# A minibinder for tetraacyldisaccharide 4'-kinase

The target is tetraacyldisaccharide 4'-kinase.

Target sequence: MGAPRFWFTPPDRPDWRARLLAPLGALYAAGTARRLRQPGLSAEVPVICVGNINAGGTGKTPTVMALLQRLDARGIAAHVVSRGYGGRLAQGKPGSAEGHPVRVDPKTHSPDDVGDEPLLLAAFAPVWVARDRAAGVRAAQAAGAQAVILDDGFQNPSVAKDLSIVVVDAARGFGNGRPLPAGPLREPVAKGLARAGLLLSIGPESAQKGFHATWGGAIPATLPHVTGALRPLPTGMPWAGLRALAFAGIGHPEKFFLTLRDLGVEVARAQALEDHQPLTAALMARLELDAKTLRAQLVTTEKDAVRLPPSFRQKVLTLPVRLEIDDWAALDAALDRILPTADR

Starting binder sequence: MSLRELLSEIPPDEEDVEMLAQVLSWFVEEADEFGGKSRKEILRLVIGILALVLGKKKLLSKIEDATEDVDVDDMTKEELLKAAVRQFKKLKR

Folding the sequences together gives this model.
């Protein structure tokens, strides 16, 4: 289900619906502020949170991948702790024993077991799914983690964070600047940025300029603001001239289709799926038939590819995309302050 | 019966139905995951959203009493939304 359009009007010109819902937004924000006063686990290793102020935020998984690569280059064994949204093994009510941590096993676990994003990340580092984040952090420590990355959880106080990276899509920014249900935010921008150690905005330069124009004045002078963009990973694949039936069930599938066209792919059909839509055998058989009719190769994202039925994995080509951070200096400095040096 | 079908039984603007379905679905998802709200609190807030958007502010004071006996403990997020819409319709009468 897409987000309502009135959540993304300019913050100084709110839709009448946002104005009407403002009292409920204030209640939501007060509840979040109260929850965040709760104490959390002080881990024995550095904890880096990658999170959002926006509901349904984007850019977390690519940011976690970039951090894992950077930490690996420093010789630091990082583990990821994730909620495991959509997976059955990490389900449970808040505070229940069903929040027991599960280490993701790429050989035996499916997306139904642990969720799409944790399974994708497990190719790059040890990943734990746990509704109780503190239990997940304890399990990662016991298994030898030298640092823990929390995938989301910026509004979850159960674990104290040594560095919180707030990720935002530069094109959408913080929307109309209002908390749910009046807008798309889990909390007020000022409250969230006051707890952040770094703000990362992701998008092309034109979106970054628009983000700065709208939100630049809201960023504390003491908060480093880092920019980056998602770009195709150069793998040597001969994309130019490839005839494709492209499909994607990510938050912004049109960006994926445009990226393919920019690589020289002939997109014979662009099939936008709903976010997290199941890739059933029936759907894949229909897409395969359509691709055959169009004399086209099936192409999708790495994220959607995690959900492919086994019989279709070799029939579908994936486009790998990675976050390229424009200037690492501020993020490296933040990492230096919280991490041991491997080479001193 | 789907959430959209239930909402369409309340006064008839199709743009309002789709917008309400979007707001309510996102709100319940986020409130359950990140908001620290009980399922009863989420039920009451959804009815409050409906009351405000549909111009029925007088119902706000009645929500707590009207929902006291509703058993939400085993409901899925979708069932919770549908229950909220049904309770709102009952209050509107």
């Amino acid at each position: 289900m897409g987000a309502p359009r009135f959540w993304f009007t300019p913050p100084d010109r709110p839709d009448w619906r946002a104005r009407l819902l403002a009292p409920l937004g204030a209640l939501y924000a007060a509840g979040t502020a109260r929850r965040l006063r709760q104490p959390g686990l002080s881990a024995e290793v550095p904890v880096i949170c990658v999170g959002n102020i926006n509901a349904g935020g984007t850019g977390k998984t690519p940011t976690v991948m970039a951090l894992l690569q950077r930490l690996d280059a420093r010789g630091i064994a990082a583990h990821v702790v994730s909620r495991g949204y959509g997976g059955r093994l990490a389900q449970g009510k808040p505070g229940s024993a069903e929040g027991h941590p599960v280490r993701v096993d790429p050989k035996t676990h499916s997306p139904d077991d642990v969720g799409d994003e944790p399974l994708l990340l497990a190719a790059f580092a040890p990943v734990w799914v746990a509704r109780d984040r503190a239990a997940g952090v304890r399990a990662a420590q016991a298994a030898g983690a030298q640092a823990v990355i929390l995938d989301d959880g910026f509004q979850n106080p159960s674990v104290a964070k040594d560095l919180s990276i707030v990720v935002v899509d530069a094109a959408r920014g913080f929307g109309n600047g209002r908390p749910l249900p009046a807008g798309p935010l889990r909390e007020p921008v000022a409250k969230g940025l006051a707890r952040a150690g770094l703000l990362l905005s992701i998008g092309p330069e034109s979106a970054q300029k628009g983000f700065h124009a709208t939100w630049g004045g809201a960023i504390p002078a003491t908060l480093p603001h880092v920019t980056g963009a998602l770009r195709p990973l150069p793998t040597g694949m001969p994309w130019a001239g490839l005839r494709a039936l492209a499909f994607a069930g990510i938050g912004h599938p049109e960006k994926f289709f445009l990226t393919l066209r920019d690589l020289g792919v002939e997109v014979a059909r662009a099939q936008a799926l709903e976010d997290h839509q199941p890739l059933t055998a029936a759907l894949m058989a229909r897409l395969e038939l359509d691709a055959k009719t169009l004399r086209a190769q099936l192409v999708t994202t790495e994220k959607d590819a995690v959900r492919l039925p086994p019989s279709f994995r070799q029939k579908v080509l994936t486009l790998p995309v990675r976050l390229e951070i424009d200037d690492w200096a501020a993020l490296d400095a933040a990492l230096d302050r919280i991490l041991p040096t491997a080479d001193r | 019966m789907s959430l959209r079908e239930l909402l369409s039984e309340i006064p008839p603007d199709e743009e309002d139905v789709e917008m309400l379905a979007q707001v309510l679905s996102w709100f319940v998802e986020e409130a359950d995951e990140f908001g620290g709200k009980s399922r009863k609190e989420i039920l009451r807030l959804v009815i409050g959203i409906l009351a405000l958007v549909l111009g029925k502010k007088k119902l706000l004071s009645k929500i707590e009493d009207a929902t006291e006996d509703v058993d939400v403990d085993d409901m899925t997020k979708e069932e919770l939304l549908k229950a909220a819409v049904r309770q709102f319709k009952k209050l509107k009468r």

All structures and binding outcomes here are computational predictions, and none comes from an assay.

## Binder helices 2 and 3 and the loop between them

The first mutant makes four changes to the starting binder, M19Y, Q22K, W26Q and A31I, and is predicted to bind much more weakly. In the starting design, binder M19 rests on target F6 and R17, while binder Q22 and W26 hydrogen-bond to the backbone of the target's N-terminus. The W26 ring also lies against target A3, W7, A55 and G56, and binder A31 only grazes target Y28. The mutant cannot be placed reliably on the target, so its contacts are unknown and no single change can be blamed. The starting design remains the running best.

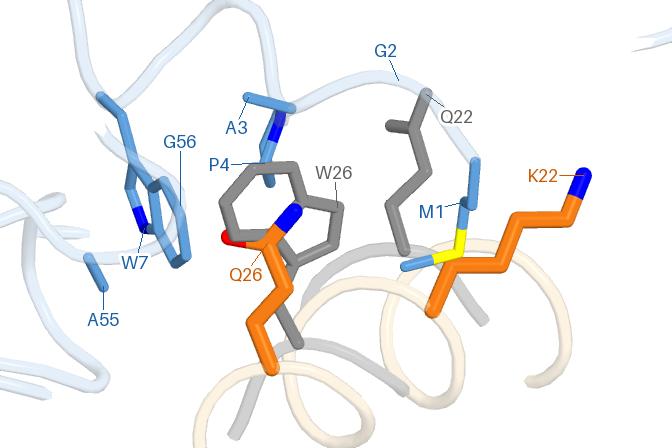
Binder changes W26Q and Q22K beside target M1, G2, P4 and W7, with old side chains in gray, new ones in orange and target residues in blue. Each close-up shows one of several predicted models, with close polar atoms joined by dashes; only those that persist from model to model count as bonds in the text.

The next mutant carries G36V, in the loop after helix 2, and predicted affinity decreases sharply. The glycine hardly reaches target R35, whereas the valine packs against it, so the contacts do not explain the loss. One possibility is that the loop needs a backbone shape that is easy for glycine and awkward for a β-branched residue.

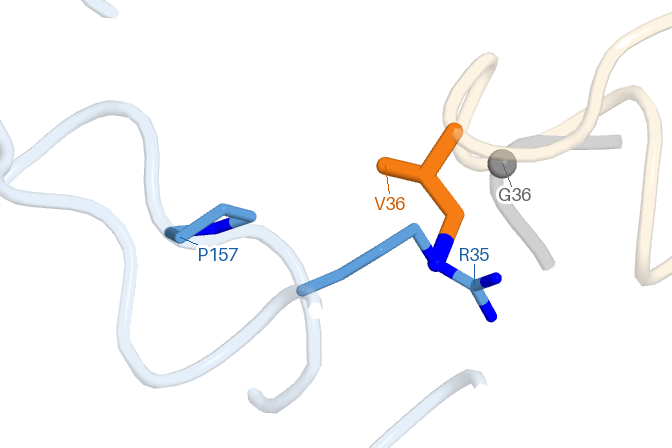
Binder change G36V with target R35 and P157.

I49Y, on helix 3, comes out far behind in the prediction. Binder I49 sits on a hydrophobic patch formed by target L21, L24 and P181. Tyrosine touches the same residues, while elsewhere binder A21 loses contact with target M1. The larger ring with its polar hydroxyl probably fits this patch less well than the compact isoleucine, which is retained.

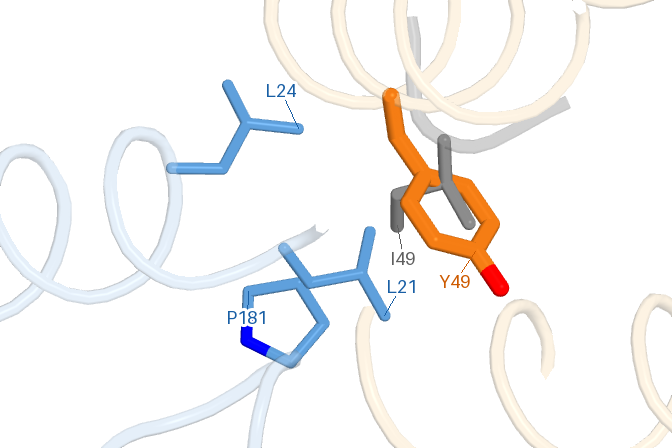
Binder change I49Y with target L21, L24 and P181.

S25T, on helix 2, is predicted to boost binding and becomes the running best. Serine and threonine both just brush target M1, so the contacts offer no clear reason. Threonine keeps the hydroxyl and adds a methyl group, which may cover a little more surface beside the methionine.

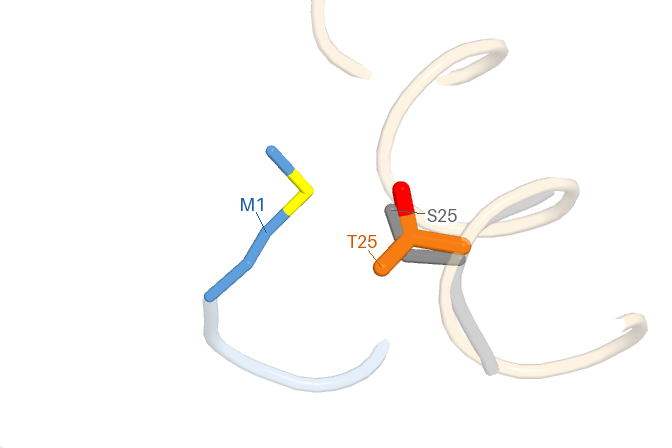
Binder change S25T beside target M1.

## The target's N-terminal region and its arginines

Combining V23A, W26Y, G36V and L45V is predicted to diminish binding greatly, and the S25T design stays the running best. Binder V23 packs against target P4 and F6, whereas alanine meets F6, W7 and P181. Binder Y26 keeps the hydrogen bond to the backbone of target M1 but no longer reaches A55 or G56. Shortening binder L45 removes its contact with target L27. The whole binder shifts, bringing its L3 onto target R19 and L20 and its P12 onto target W16. G36V is damaging alone and may contribute here, but the four effects cannot be separated.

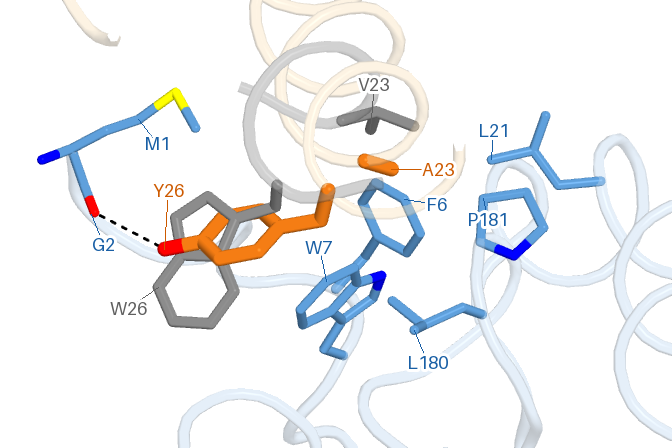
Binder changes W26Y and V23A among target M1, F6, W7 and P181.

With E33R and I49A together, the binder is predicted to bind far more weakly. In the running best, binder E33 forms a salt bridge with target R83 and leans on Y85, and binder I49 covers the hydrophobic patch. No dependable model of the mutant complex emerges. Placing a positive charge beside an arginine and removing most of a hydrophobic side chain are both plausible causes.

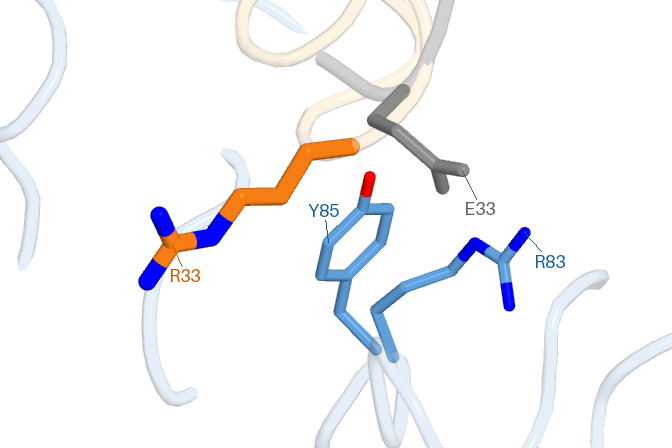
Binder change E33R with target R83 and Y85.

The mutant pairing M19N with V53Y comes out ahead in the prediction, and both changes are carried forward. On helix 3, binder V53 touches only target L21. Tyrosine keeps that contact and extends to target R17, packing against it and forming a hydrogen bond. At binder position 19, asparagine stays on target F6 but gives up the methionine's contact with R17, and binder E15 gains a salt bridge to that arginine. Binder L52 also trades target L20 and L21 for P23. The gain may come from giving R17 polar partners, though neither change is tested alone.

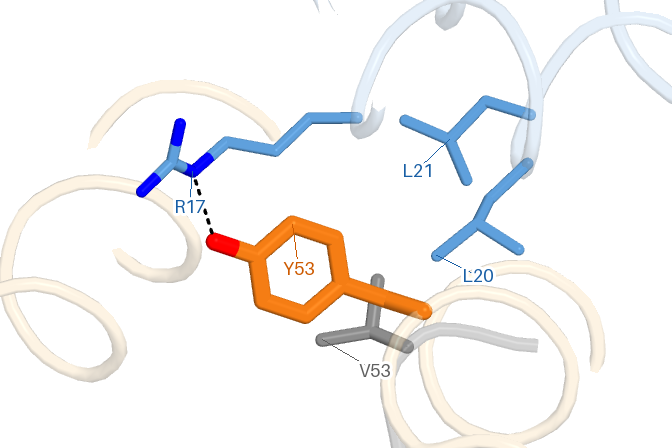
Binder change V53Y with target R17, L20 and L21.

## The target loops around A55, G153 and R186

Predicted affinity decreases with E30W, so the glutamate stays. Binder E30 makes a salt bridge with target R186, hydrogen-bonds to the backbone of G56 and lies against A55 and L180. Tryptophan instead hydrogen-bonds to target Y28 and touches Q155, L180 and R186, while binder F34 loses its own contact with R186. The new packing apparently does not make up for the interactions of the carboxylate.

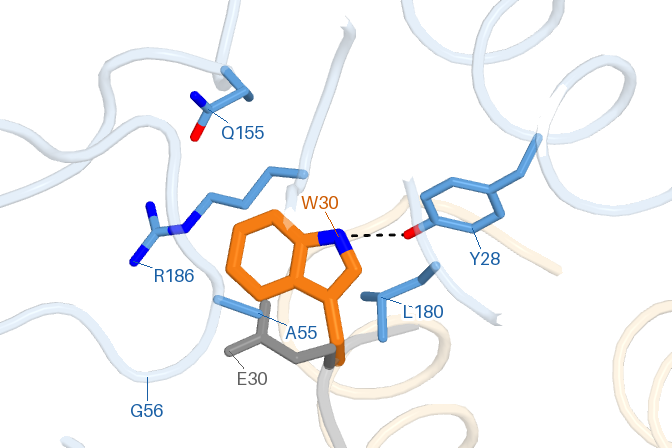
Binder change E30W among target Y28, G56, Q155, L180 and R186.

A mutant with P11A, W26Y, F34Y and S38T is predicted to bind more tightly, and all four changes enter the running best. Binder F34 packs against target Y85 and R186, with its backbone hydrogen-bonded to R35. Tyrosine leaves Y85 but keeps the other two. It adds hydrogen bonds to target D152 and the G153 backbone, along with packing against G153, Q155 and N156.

Binder Y26 still touches target A3, W7 and A55 but lacks the tryptophan's hydrogen bonds to the N-terminal backbone. Binder positions 11 and 38 make no lasting contact before or after. A hydroxyl reaching into a polar loop makes F34Y a plausible source of the gain, but no mutant isolates it.

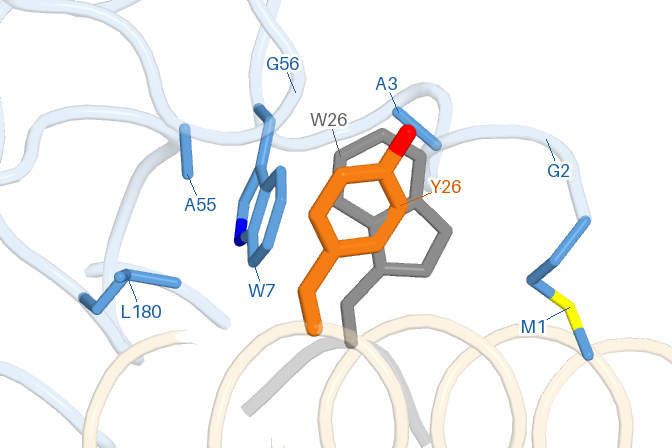
Binder change W26Y among target M1, G2, A3, W7 and A55.

## Along helix 2 and across to helix 3

Q22H together with I49L is predicted to diminish binding. Binder Q22 lies along target M1 to P4 and hydrogen-bonds to the G2 backbone. Histidine loses that bond and the M1 contact, and binder T25 also comes away from M1. Leucine at binder position 49 keeps target L24 and P181 and adds L21, which I49 no longer reaches in the running best. Either a looser hold on the N-terminus or the different shape of leucine could be responsible.

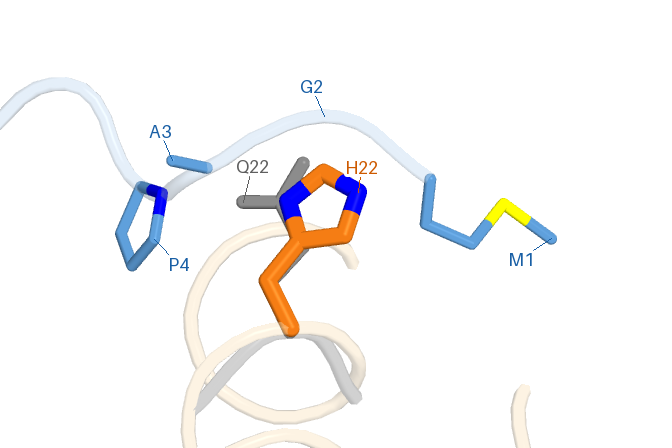
Binder change Q22H with target M1, G2, A3 and P4.

A21F with Y26N leaves predicted affinity about the same, and the running best is unchanged. Binder A21 only skims target M1, and phenylalanine finds no stable contact. At binder position 26, asparagine gives up target A3 and A55, keeps W7, and gains M1 and a hydrogen bond to the G2 backbone. Binder Q22 loses its own bond to G2, so gains and losses may cancel. In this setting, position 26 does not seem to require an aromatic ring.

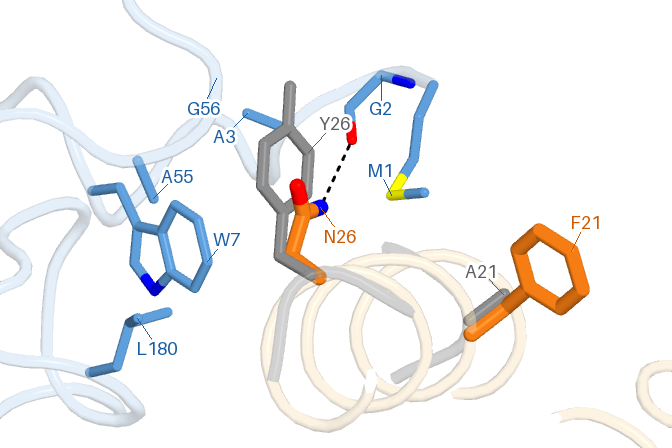
Binder changes Y26N and A21F with target M1, G2, A3, W7 and A55.

The mutant carrying Q22N and E29V comes out roughly level in the prediction and is not adopted. Although shorter than glutamine, binder N22 keeps the hydrogen bond to target G2 and the packing against M1, G2 and P4, losing only A3. Binder V29 rests on target Y85 just as the glutamate does. This suggests that either amide serves at position 22 and that the charge at 29 matters little.

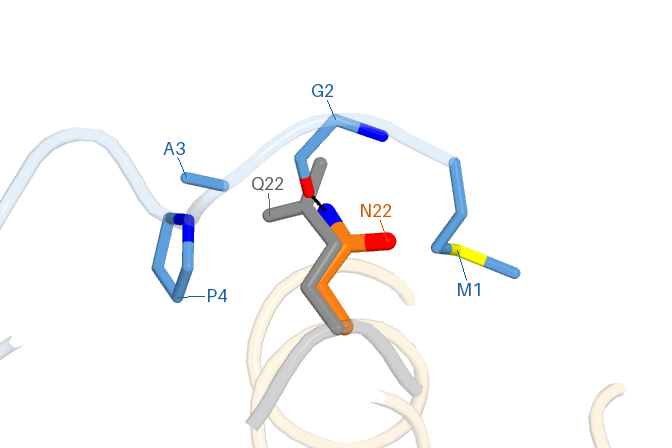
Binder change Q22N alongside target M1, G2, A3 and P4.

G36R combined with I49L is predicted to bind more weakly. Like glycine, binder R36 makes only glancing contact with target R35, and binder L49 again adds target L21 to L24 and P181. Binder Y34 loses its hydrogen bond and packing with target G153, perhaps because the nearby binder loop is disturbed. However, both mutants containing I49L fall behind, so the leucine may carry some of the cost.

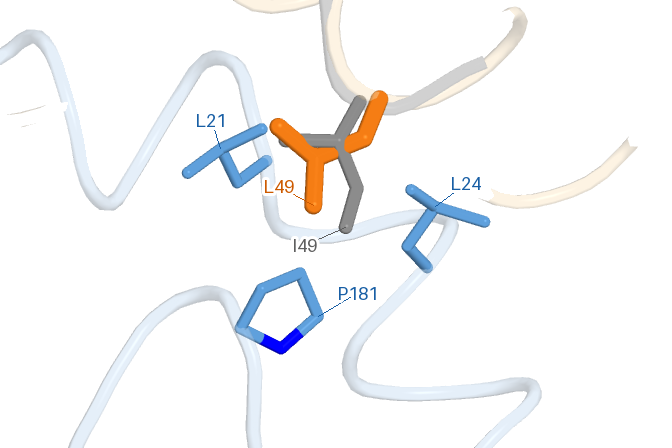
Binder change I49L with target L21, L24 and P181.

With A21S, Y26R, E30D and L52F, predicted affinity decreases steeply. Binder S21 makes no lasting contact. Binder R26 keeps target W7 and hydrogen-bonds to the M1 backbone but leaves A3 and A55, while binder Q22 loses both M1 and its bond to G2. Binder D30 preserves the salt bridge to target R186 and adds a hydrogen bond to Y28, and binder F52 touches target P23 as well as L24. These contacts do not readily explain so large a drop, since the Y26N mutant tolerates similar losses. The length and charge of arginine may suit this site poorly, but the other changes could also matter.

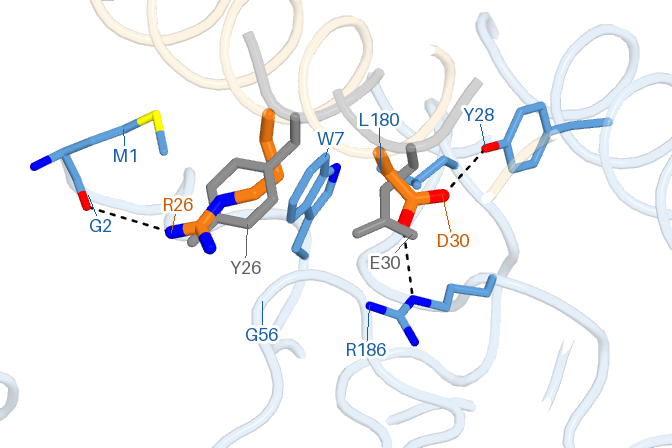
Binder changes Y26R and E30D among target M1, W7, Y28, L180 and R186.

## The interface as a whole

The best design overall carries P11A, M19N, S25T, W26Y, F34Y, S38T and V53Y. It is predicted to bind much more tightly than the starting design, and its interface is modelled with confidence.

Final binder sequence: MSLRELLSEIAPDEEDVENLAQVLTYFVEEADEYGGKTRKEILRLVIGILALYLGKKKLLSKIEDATEDVDVDDMTKEELLKAAVRQFKKLKR

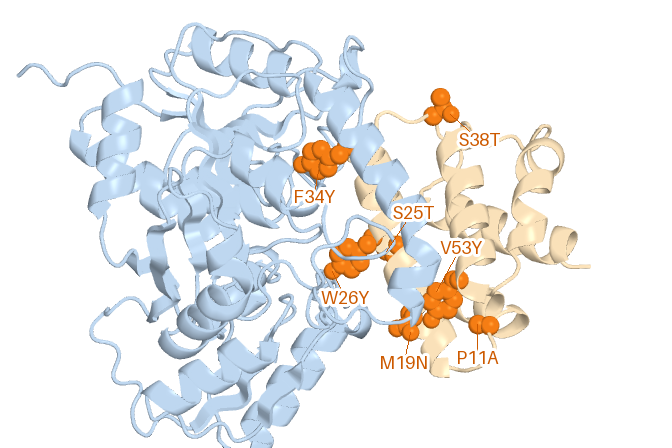
The whole final complex, with the target in pale blue, the binder in pale orange and side chains that differ from the start as orange spheres.

The predictions favor a binder whose helix 2 follows the target's N-terminus, with an amide at position 22 for the backbone of target G2 and threonine at 25 beside target M1. Binder V23 and F27 supply hydrophobic packing around target F6, W7, Y28 and P181. Position 26 accepts tyrosine or, alongside A21F, asparagine. Acidic binder residues face the target's arginines: E15 and D16 pair with R17, E30 with R186, D32 with R131, and E33 with R83 and R133. Tyrosines at binder positions 34 and 53, each introduced with other changes, combine packing with hydrogen bonds to the target's D152–G153 loop and R17, respectively.

The predictions also favor keeping isoleucine at binder position 49, against target L24 and P181, and glycine at 36. The clearest things to avoid are tyrosine at 49, valine at 36 and tryptophan in place of E30. Leucine or alanine at 49, histidine at 22, and arginine at 26, 33 or 36 appear only in combinations that fall behind, so the case against them is less certain.